# A nanobody interface on a Pseudomonas DUF465 protein

The target is a DUF465 domain-containing protein from Pseudomonas: MPVKHDLPEDLGITPETLNTLKARNPHLTALIHKYAQADKKVLDAEKGDAVATPDAVLTELKSSRLALKDQIVEALKASQKSQTAQEQ

The starting binder is a 124-residue nanobody: QVKLEESGGGLVQAGGSLRLSCAASERIPNPLFHAWFRQAPGAEREFVAVIVGSSGRTYYADSVKGRFTISRDNAKVTVYLQMNNLKREDTAVYFCAVKRTGYSYDSGEPSIYWGQGTQVTVSS

Backbone model:
Amino acid sequence: MPVKHDLPEDLGITPETLNTLKARNPHLTALIHKYAQADKKVLDAEKGDAVATPDAVLTELKSSRLALKDQIVEALKASQKSQTAQEQ
Amino acid sequence: QVKLEESGGGLVQAGGSLRLSCAASERIPNPLFHAWFRQAPGAEREFVAVIVGSSGRTYYADSVKGRFTISRDNAKVTVYLQMNNLKREDTAVYFCAVKRTGYSYDSGEPSIYWGQGTQVTVSS
Repeated sequence: MPVKHDLPEDLGITPETLNTLKARNPHLTALIHKYAQADKKVLDAEKGDAVATPDAVLTELKSSRLALKDQIVEALKASQKSQTAQEQ
Repeated sequence: QVKLEESGGGLVQAGGSLRLSCAASERIPNPLFHAWFRQAPGAEREFVAVIVGSSGRTYYADSVKGRFTISRDNAKVTVYLQMNNLKREDTAVYFCAVKRTGYSYDSGEPSIYWGQGTQVTVSS
């Protein structure tokens, strides 16, 4: 199984930064867990024998993964905005 | 090993209806999808309908949209294909398929389980 990307690289942050944010934010932790499950479904759909997964299924799974990634981005922005306000 | 058994095929006149069933020998937890494919003599196996395991959403080949409906029972053990307004072009062997989650490249197990097929013949 090829490993192309992980979530921190896709988000443009270090794994250490992500782990710090997760420790302080249960909502973010839950979203990342859901993203990992969605990513696994995409990988499973792309694996296997000569019979391809129907295109509509793969498209739906990829859209679901993207929606979760967008929610993670929104949660990270909210965390950064809250931290900036508190420092001022 | 999971075995799939199709039933409900047969001979039907054009414009008629059939309902296919696909029963699994044991429950498959969290399948990625359930699908129906068909193969006419001398042709490649083609997609007909699919139900996505996680969402329950359904998708259809253009040639069957509005005429065929895929469904499953609450236990996700049996999958159905309701075929209405059948046409001669629908004549084929129909196969059910289940794609599992958690497939491992090194396990040697198939990613998709197939049934043996059931013949559907639509006469004029």

The site comprises a target loop, from K47 to P54, and the helical stretches on either side, which present K40, K41, D44 and A45, then A56, V57, E60 and L61. The binder meets it with all three complementarity-determining regions (CDRs) and several framework residues. Numbering is sequential along each chain and follows no antibody scheme.

All structures and binding effects here come from computation rather than measurement. Each mutant is compared with its parent, the best design up to that point.

## CDR2 and the middle of CDR3

The first mutant carries V50Y and S55K, both in CDR2. Its predicted binding strength is far below the parent's. In the parent, V50 rests against target P54 and V57, while S55 hydrogen-bonds to target E60. The mutant has no reliable pose, so crowding by the tyrosine and loss of the serine hydroxyl remain possible explanations only.

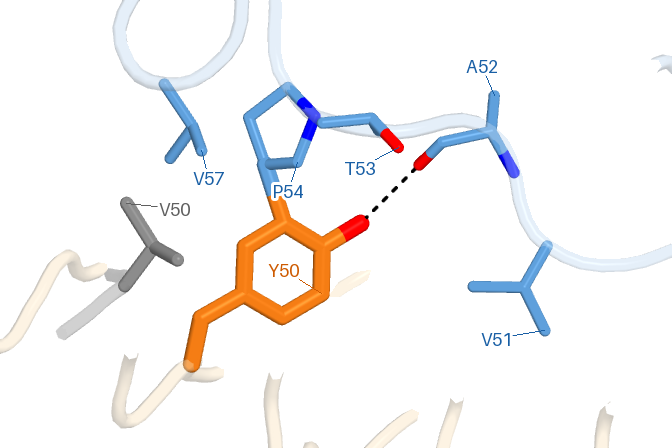
V50Y beside target P54 and V57, with the old side chain gray, the new one orange and target residues blue. Each close-up shows one of several predicted models, with close polar atoms joined by dashes; only those that persist from model to model count as bonds in the text.

The mutant with S54T and R57F in CDR2 and K99Y in CDR3 probably binds much less strongly. Binder S54 only grazes target K41, but R57 lies against target E60, and K99 touches target A45 and hydrogen-bonds to the backbone of K47. No dependable complex emerges. Rigid rings may be poor substitutes for these flexible, positive side chains.

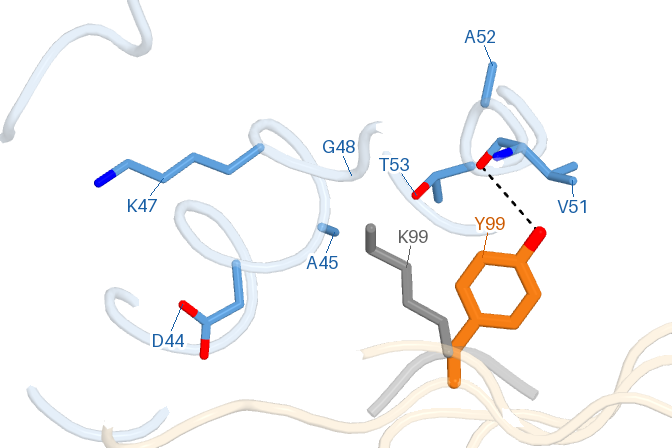
K99Y among target A45, K47, V51 and T53.

Together, the CDR3 changes G102L and Y103H are expected to bind about as tightly as the parent. L102 keeps the backbone hydrogen bond to target D44, adds another to K40 and packs against D44. H103 gives up the tyrosine's contact with target G48 and only brushes K40. Gain and loss may cancel, and the parent is retained.

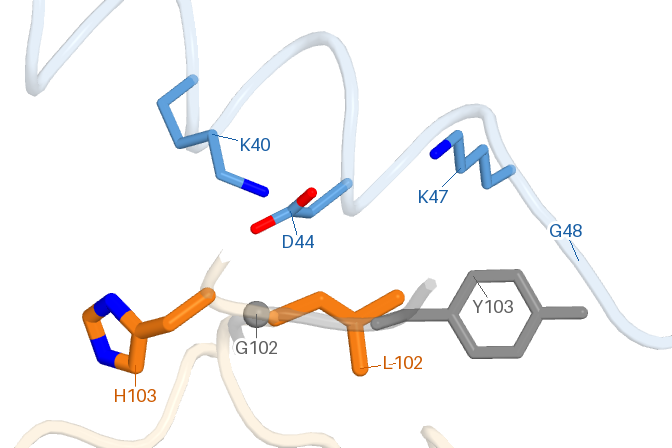
G102L and Y103H near target K40, D44 and G48.

Modelled with the target, the S54G/S55V/Y59R mutant is seemingly a far weaker binder. Besides trimming the peripheral S54, it removes two CDR2 hydroxyls that hydrogen-bond to target E60, and the Y59 ring that covers target A56 and E60. Arginine could in principle pair with glutamate, but no convincing pose is found.

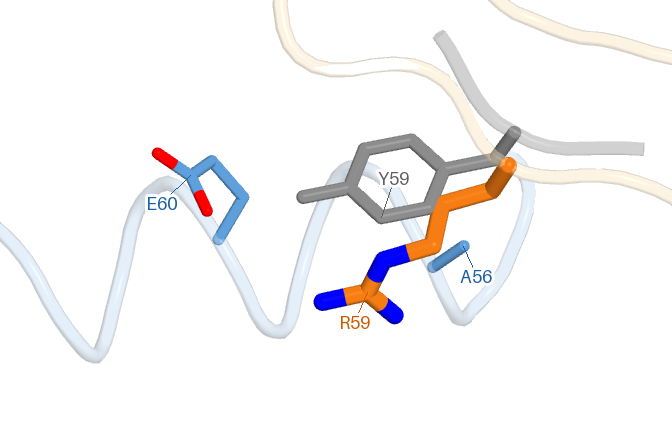
Y59R beside target A56 and E60.

Introducing V52Y in CDR2 with Y105Q and S111H in CDR3 sharply lowers predicted affinity. In the parent, V52 sits against target V57 and E60, Y105 leans on target K47, and S111 skims the target loop. The mutant's placement is uncertain, though a tyrosine may be too large for the valine's space.

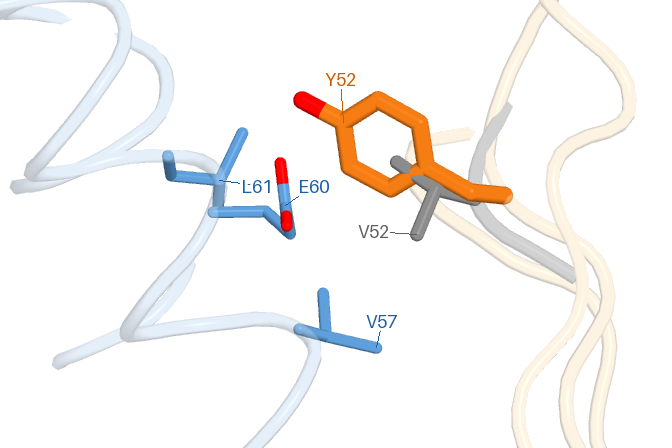
V52Y beside target V57, E60 and L61.

## CDR1 and the edges of the site

For T101V/G102L/Y105E, all in CDR3, computed binding strength is level with the parent's, which stays. V101 packs on target K40, where threonine only grazed D44, and L102 again makes backbone hydrogen bonds to both. E105 scarcely reaches target K47, despite their opposite charges. Binder K99 trades its packing on target A45 for a hydrogen bond to the D44 backbone.

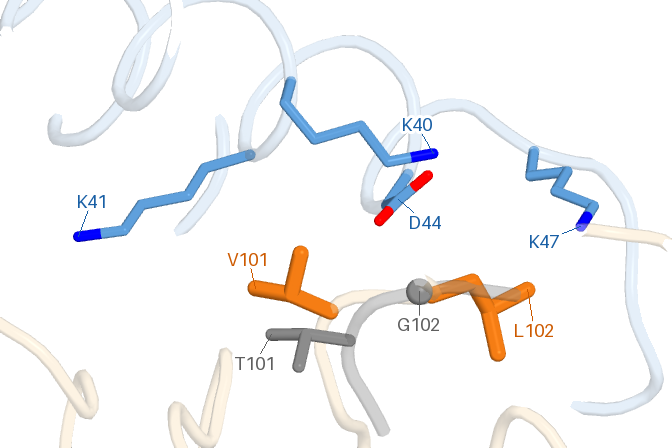
G102L and T101V near target K40, K41 and D44.

The mutant pairing F33L in CDR1 with Y105N is predicted to bind less strongly. F33 spans target T53 and P54, whereas leucine holds only T53, and N105 makes no lasting contact. New contacts from binder Y59 and K99 apparently do not compensate. Aromatic rings pack well on proline, which may explain part of the loss.

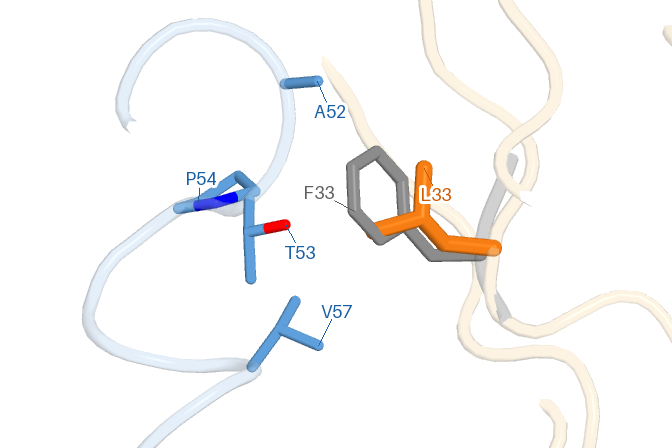
F33L beside target T53, P54 and V57.

With V52L and Y105S, the modelled binder may well hold the target less tightly. Leucine touches target V57 and E60 just as valine does, while S105 loses contact with target K47. Binder S54 gains a hydrogen bond to target K41, but S55 loses its bond to E60. The longer side chain at 52 may disturb its CDR2 neighbours.

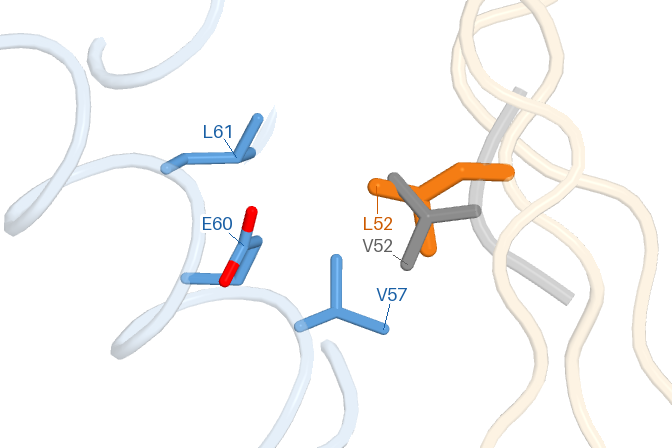
V52L beside target V57, E60 and L61.

The L32V/S54W/Y103D mutant, altered in every CDR, is a far weaker binder in the model. L32 normally reaches target K41, D44, A45 and L61, a span valine may be too short to cover. Tryptophan adds bulk near target K41, and aspartate replaces the ring on target G48. Without a trustworthy pose, these effects cannot be separated.

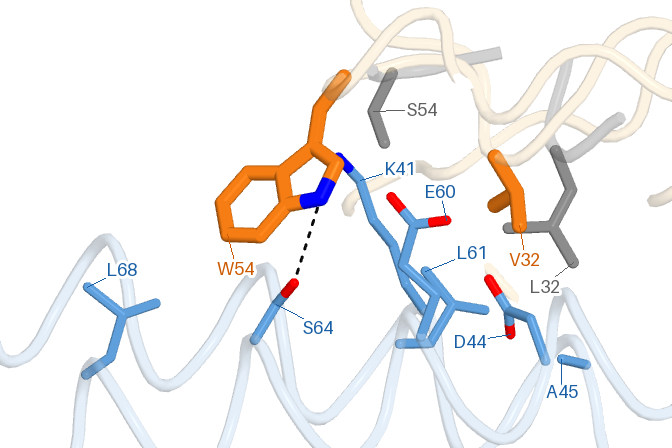
L32V and S54W near target K41, D44, A45, E60 and L61.

## Around target V51 and E60

Introducing T101V and I112G into CDR3 raises predicted affinity, and this mutant becomes the parent. V101 again packs on target K40. Glycine gives up the isoleucine's packing on target V51, and the pose shifts: binder F33 and A97 now meet V51, while K99 leaves target A45 and forms a salt bridge with D49. Removing a side chain may let the target loop settle closer. T101V appeared earlier in a neutral mutant, which hints at a role for I112G without isolating it.

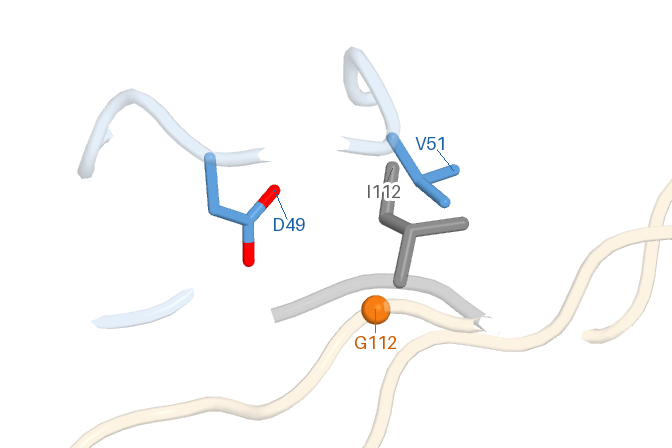
I112G beside target D49 and V51.

Predicted binding strength for F33T/S55L falls far below that of the new parent. F33 now covers target V51, T53 and P54, much more surface than threonine could, and leucine cannot reproduce the S55 hydrogen bond to target E60. Either loss could explain why no reliable complex forms in the model.

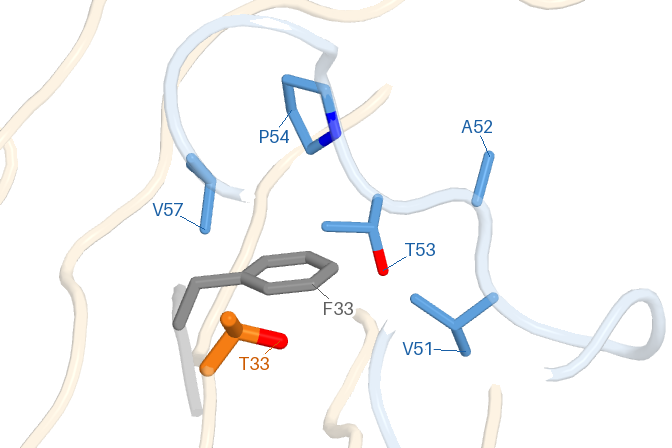
F33T beside target V51, T53 and P54.

The L32F/S55A/P110L mutant probably binds much less strongly. Phenylalanine abandons the leucine's contacts with target K41, D44 and A45 for V57 and L61, and A55 has no bond to target E60. In CDR3, L110 keeps the proline's contact with target D44 but not K47. Binder K99 and E109 also lose their polar links to K47, and V52 leaves target E60, suggesting disruption across the site.

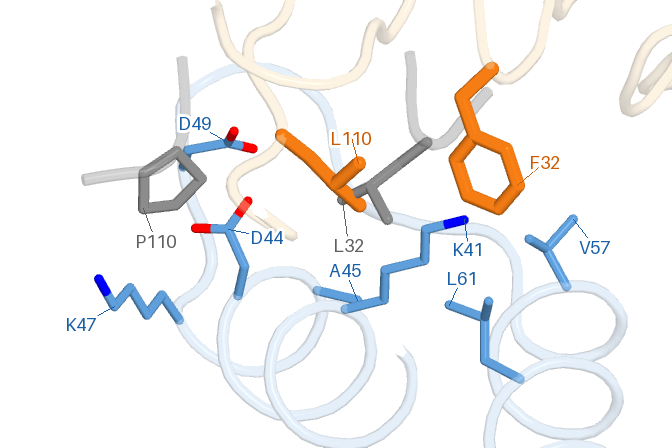
L32F and P110L near target K41, D44, K47, V57 and L61.

Combining Y59R with G112F is expected to weaken binding greatly. R59 still touches target A56 but loses the hydrogen bond to E60, so complementary charge brings no pairing here. F112 packs on target V51, while binder A97 loses that contact and framework W114 loses its hydrogen bond to the target A50 backbone. Bulk at 112 plausibly pushes the loop away again.

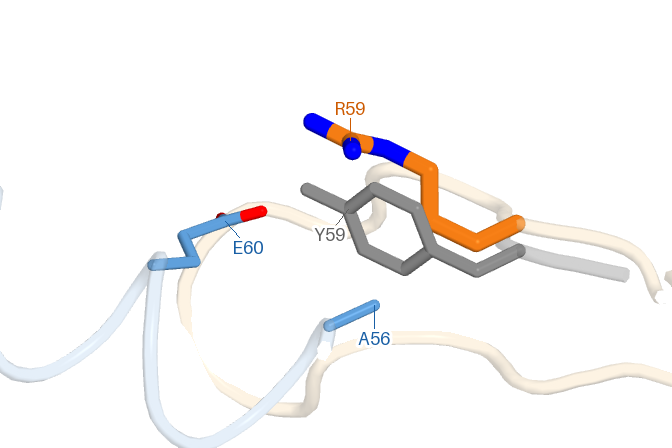
Y59R with target A56 and E60.

## CDR3 and the helical surfaces

The mutant with G53A in CDR2 and G102A and Y105E in CDR3 is modelled as a stronger binder, and all three changes are carried forward. Binder residue 53 makes no steady contact before or after, and A102 keeps the backbone bond to target D44. E105 surrenders the contacts that Y105 makes with target A36, D39 and K40 in the shifted pose.

Elsewhere, binder L32 exchanges target D44 for L61, and K99 gains contacts with the target A45 backbone and V51, while G108 and E109 lose their links to target K40 and K47. The contacts do not clearly explain the improvement. Replacing two glycines with alanine may stiffen the loops.

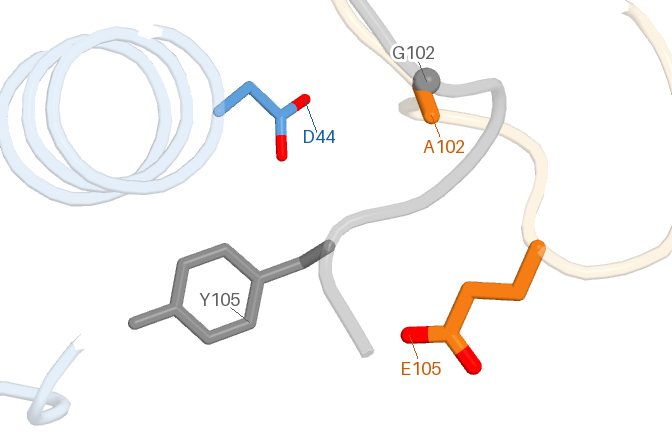
Y105E and G102A near target D44, with the old binder laid onto the new pose.

Introducing V52I and K99R lowers computed affinity. Isoleucine keeps the valine's contacts with target V57 and E60. K99 hydrogen-bonds to target T53 and the backbones of A45, K47 and V51. Arginine keeps the T53 and V51 bonds but exchanges the others for the target D44 backbone and a salt bridge with D49. Binder Y59 and Y103 also lose some packing. Lysine's compact amine may suit this ring of oxygens better, although the isoleucine could share responsibility.

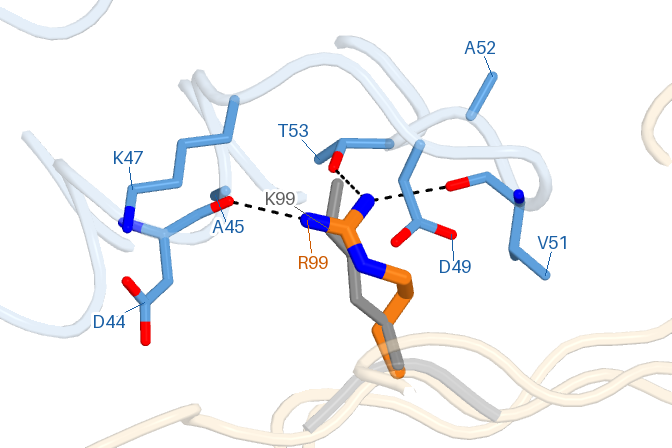
K99R among target D44, A45, K47, D49, V51 and T53.

For V50M/R57H, predicted binding strength is far below the parent's. Methionine still touches target P54 and V57, but binder F33 loses P54, perhaps displaced by the longer chain. Histidine hydrogen-bonds to target E60 but, being mostly uncharged, does not preserve the salt bridge that R57 makes in this parent.

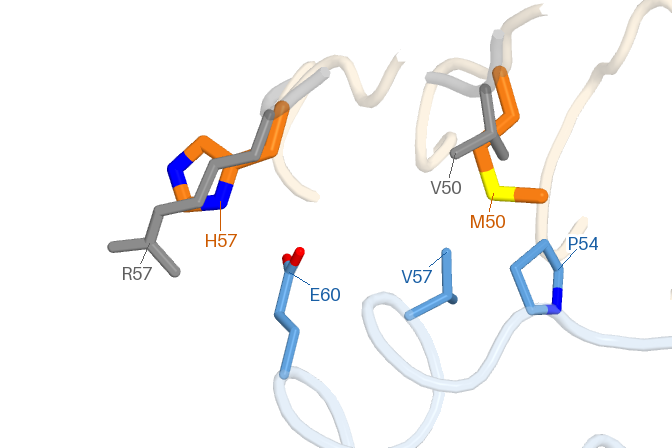
V50M and R57H near target P54, V57 and E60.

The S54T/S55R/Y103N mutant is expected to bind less strongly. Threonine, like serine, only grazes target K41. R55 merely brushes target E60 where serine forms a hydrogen bond, and binder R57 loses its salt bridge too. N103 forfeits the tyrosine's packing on target Q37 and K40, so both ends of the site lose contacts.

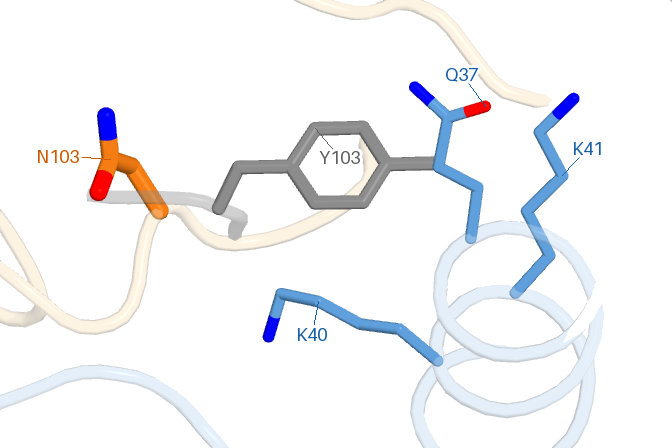
Y103N near target Q37, K40 and K41.

With F33L and the CDR3 change Y113N, the modelled binder may well grip less tightly than the parent. Residue 113 stays at the fringe of target V51. Leucine, however, only skims target T53, P54 and V57, where phenylalanine packs on V51, T53 and P54, and binder K99 also loses its packing on V51. The missing ring is the likelier cause, consistent with both earlier mutants at 33.

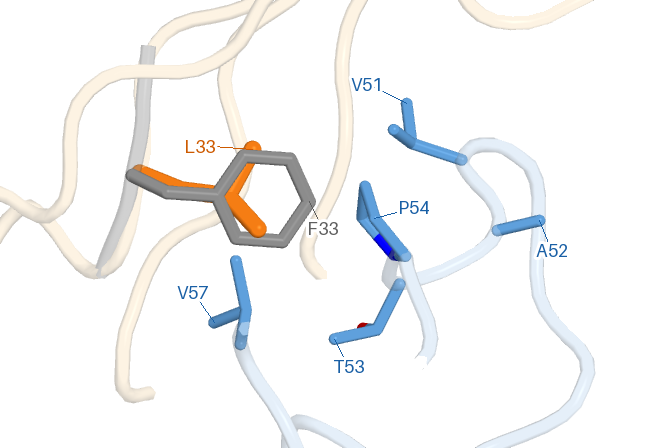
F33L beside target V51, T53, P54 and V57.

## What the target asks of a binder

The best design carries G53A, T101V, G102A, Y105E and I112G. It has a confidently modelled interface and is predicted to bind far better than the starting nanobody: QVKLEESGGGLVQAGGSLRLSCAASERIPNPLFHAWFRQAPGAEREFVAVIVASSGRTYYADSVKGRFTISRDNAKVTVYLQMNNLKREDTAVYFCAVKRVAYSEDSGEPSGYWGQGTQVTVSS

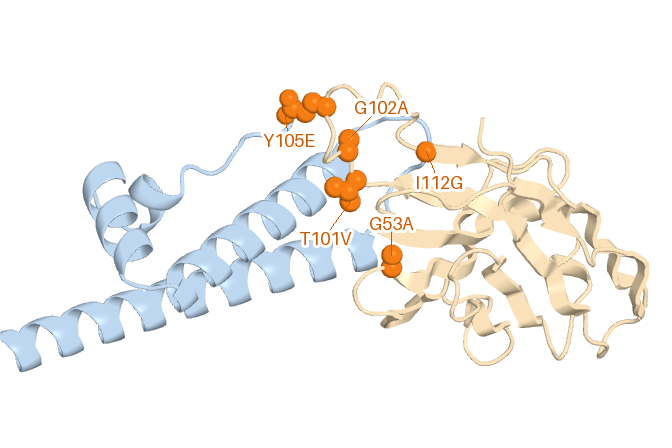
The final complex, with the target pale blue, the binder pale orange and side chains that differ from the start as orange spheres.

Because every mutant combines changes, preferences at single positions are inferences. The predictions favor a close hydrophobic fit around target V51, P54 and V57: an aromatic F33, compact valines at binder positions 50 and 52, and framework F37, F47 and W114. Glycine at 112 appears to leave room for the target loop, and leucine at 32 suits the patch formed by target K41, A45 and L61.

Among polar contacts, the predictions favor binder S55, R57 and Y59 around target E60, and K99 reaching the backbone oxygens in and beside the target loop. Binder V101 and Y103 cover target K40, while position 102 bonds to target D44 through its backbone and tolerates several side chains. Position 105 need not touch the target.

The changes to avoid, on these predictions, are added bulk at 50, 52 or 112, loss of the ring at 33, and a smaller or larger residue at 32. Replacing K99 or the hydroxyls at 55 and 59 is also disfavored, even when the newcomer is an arginine facing an acidic target residue.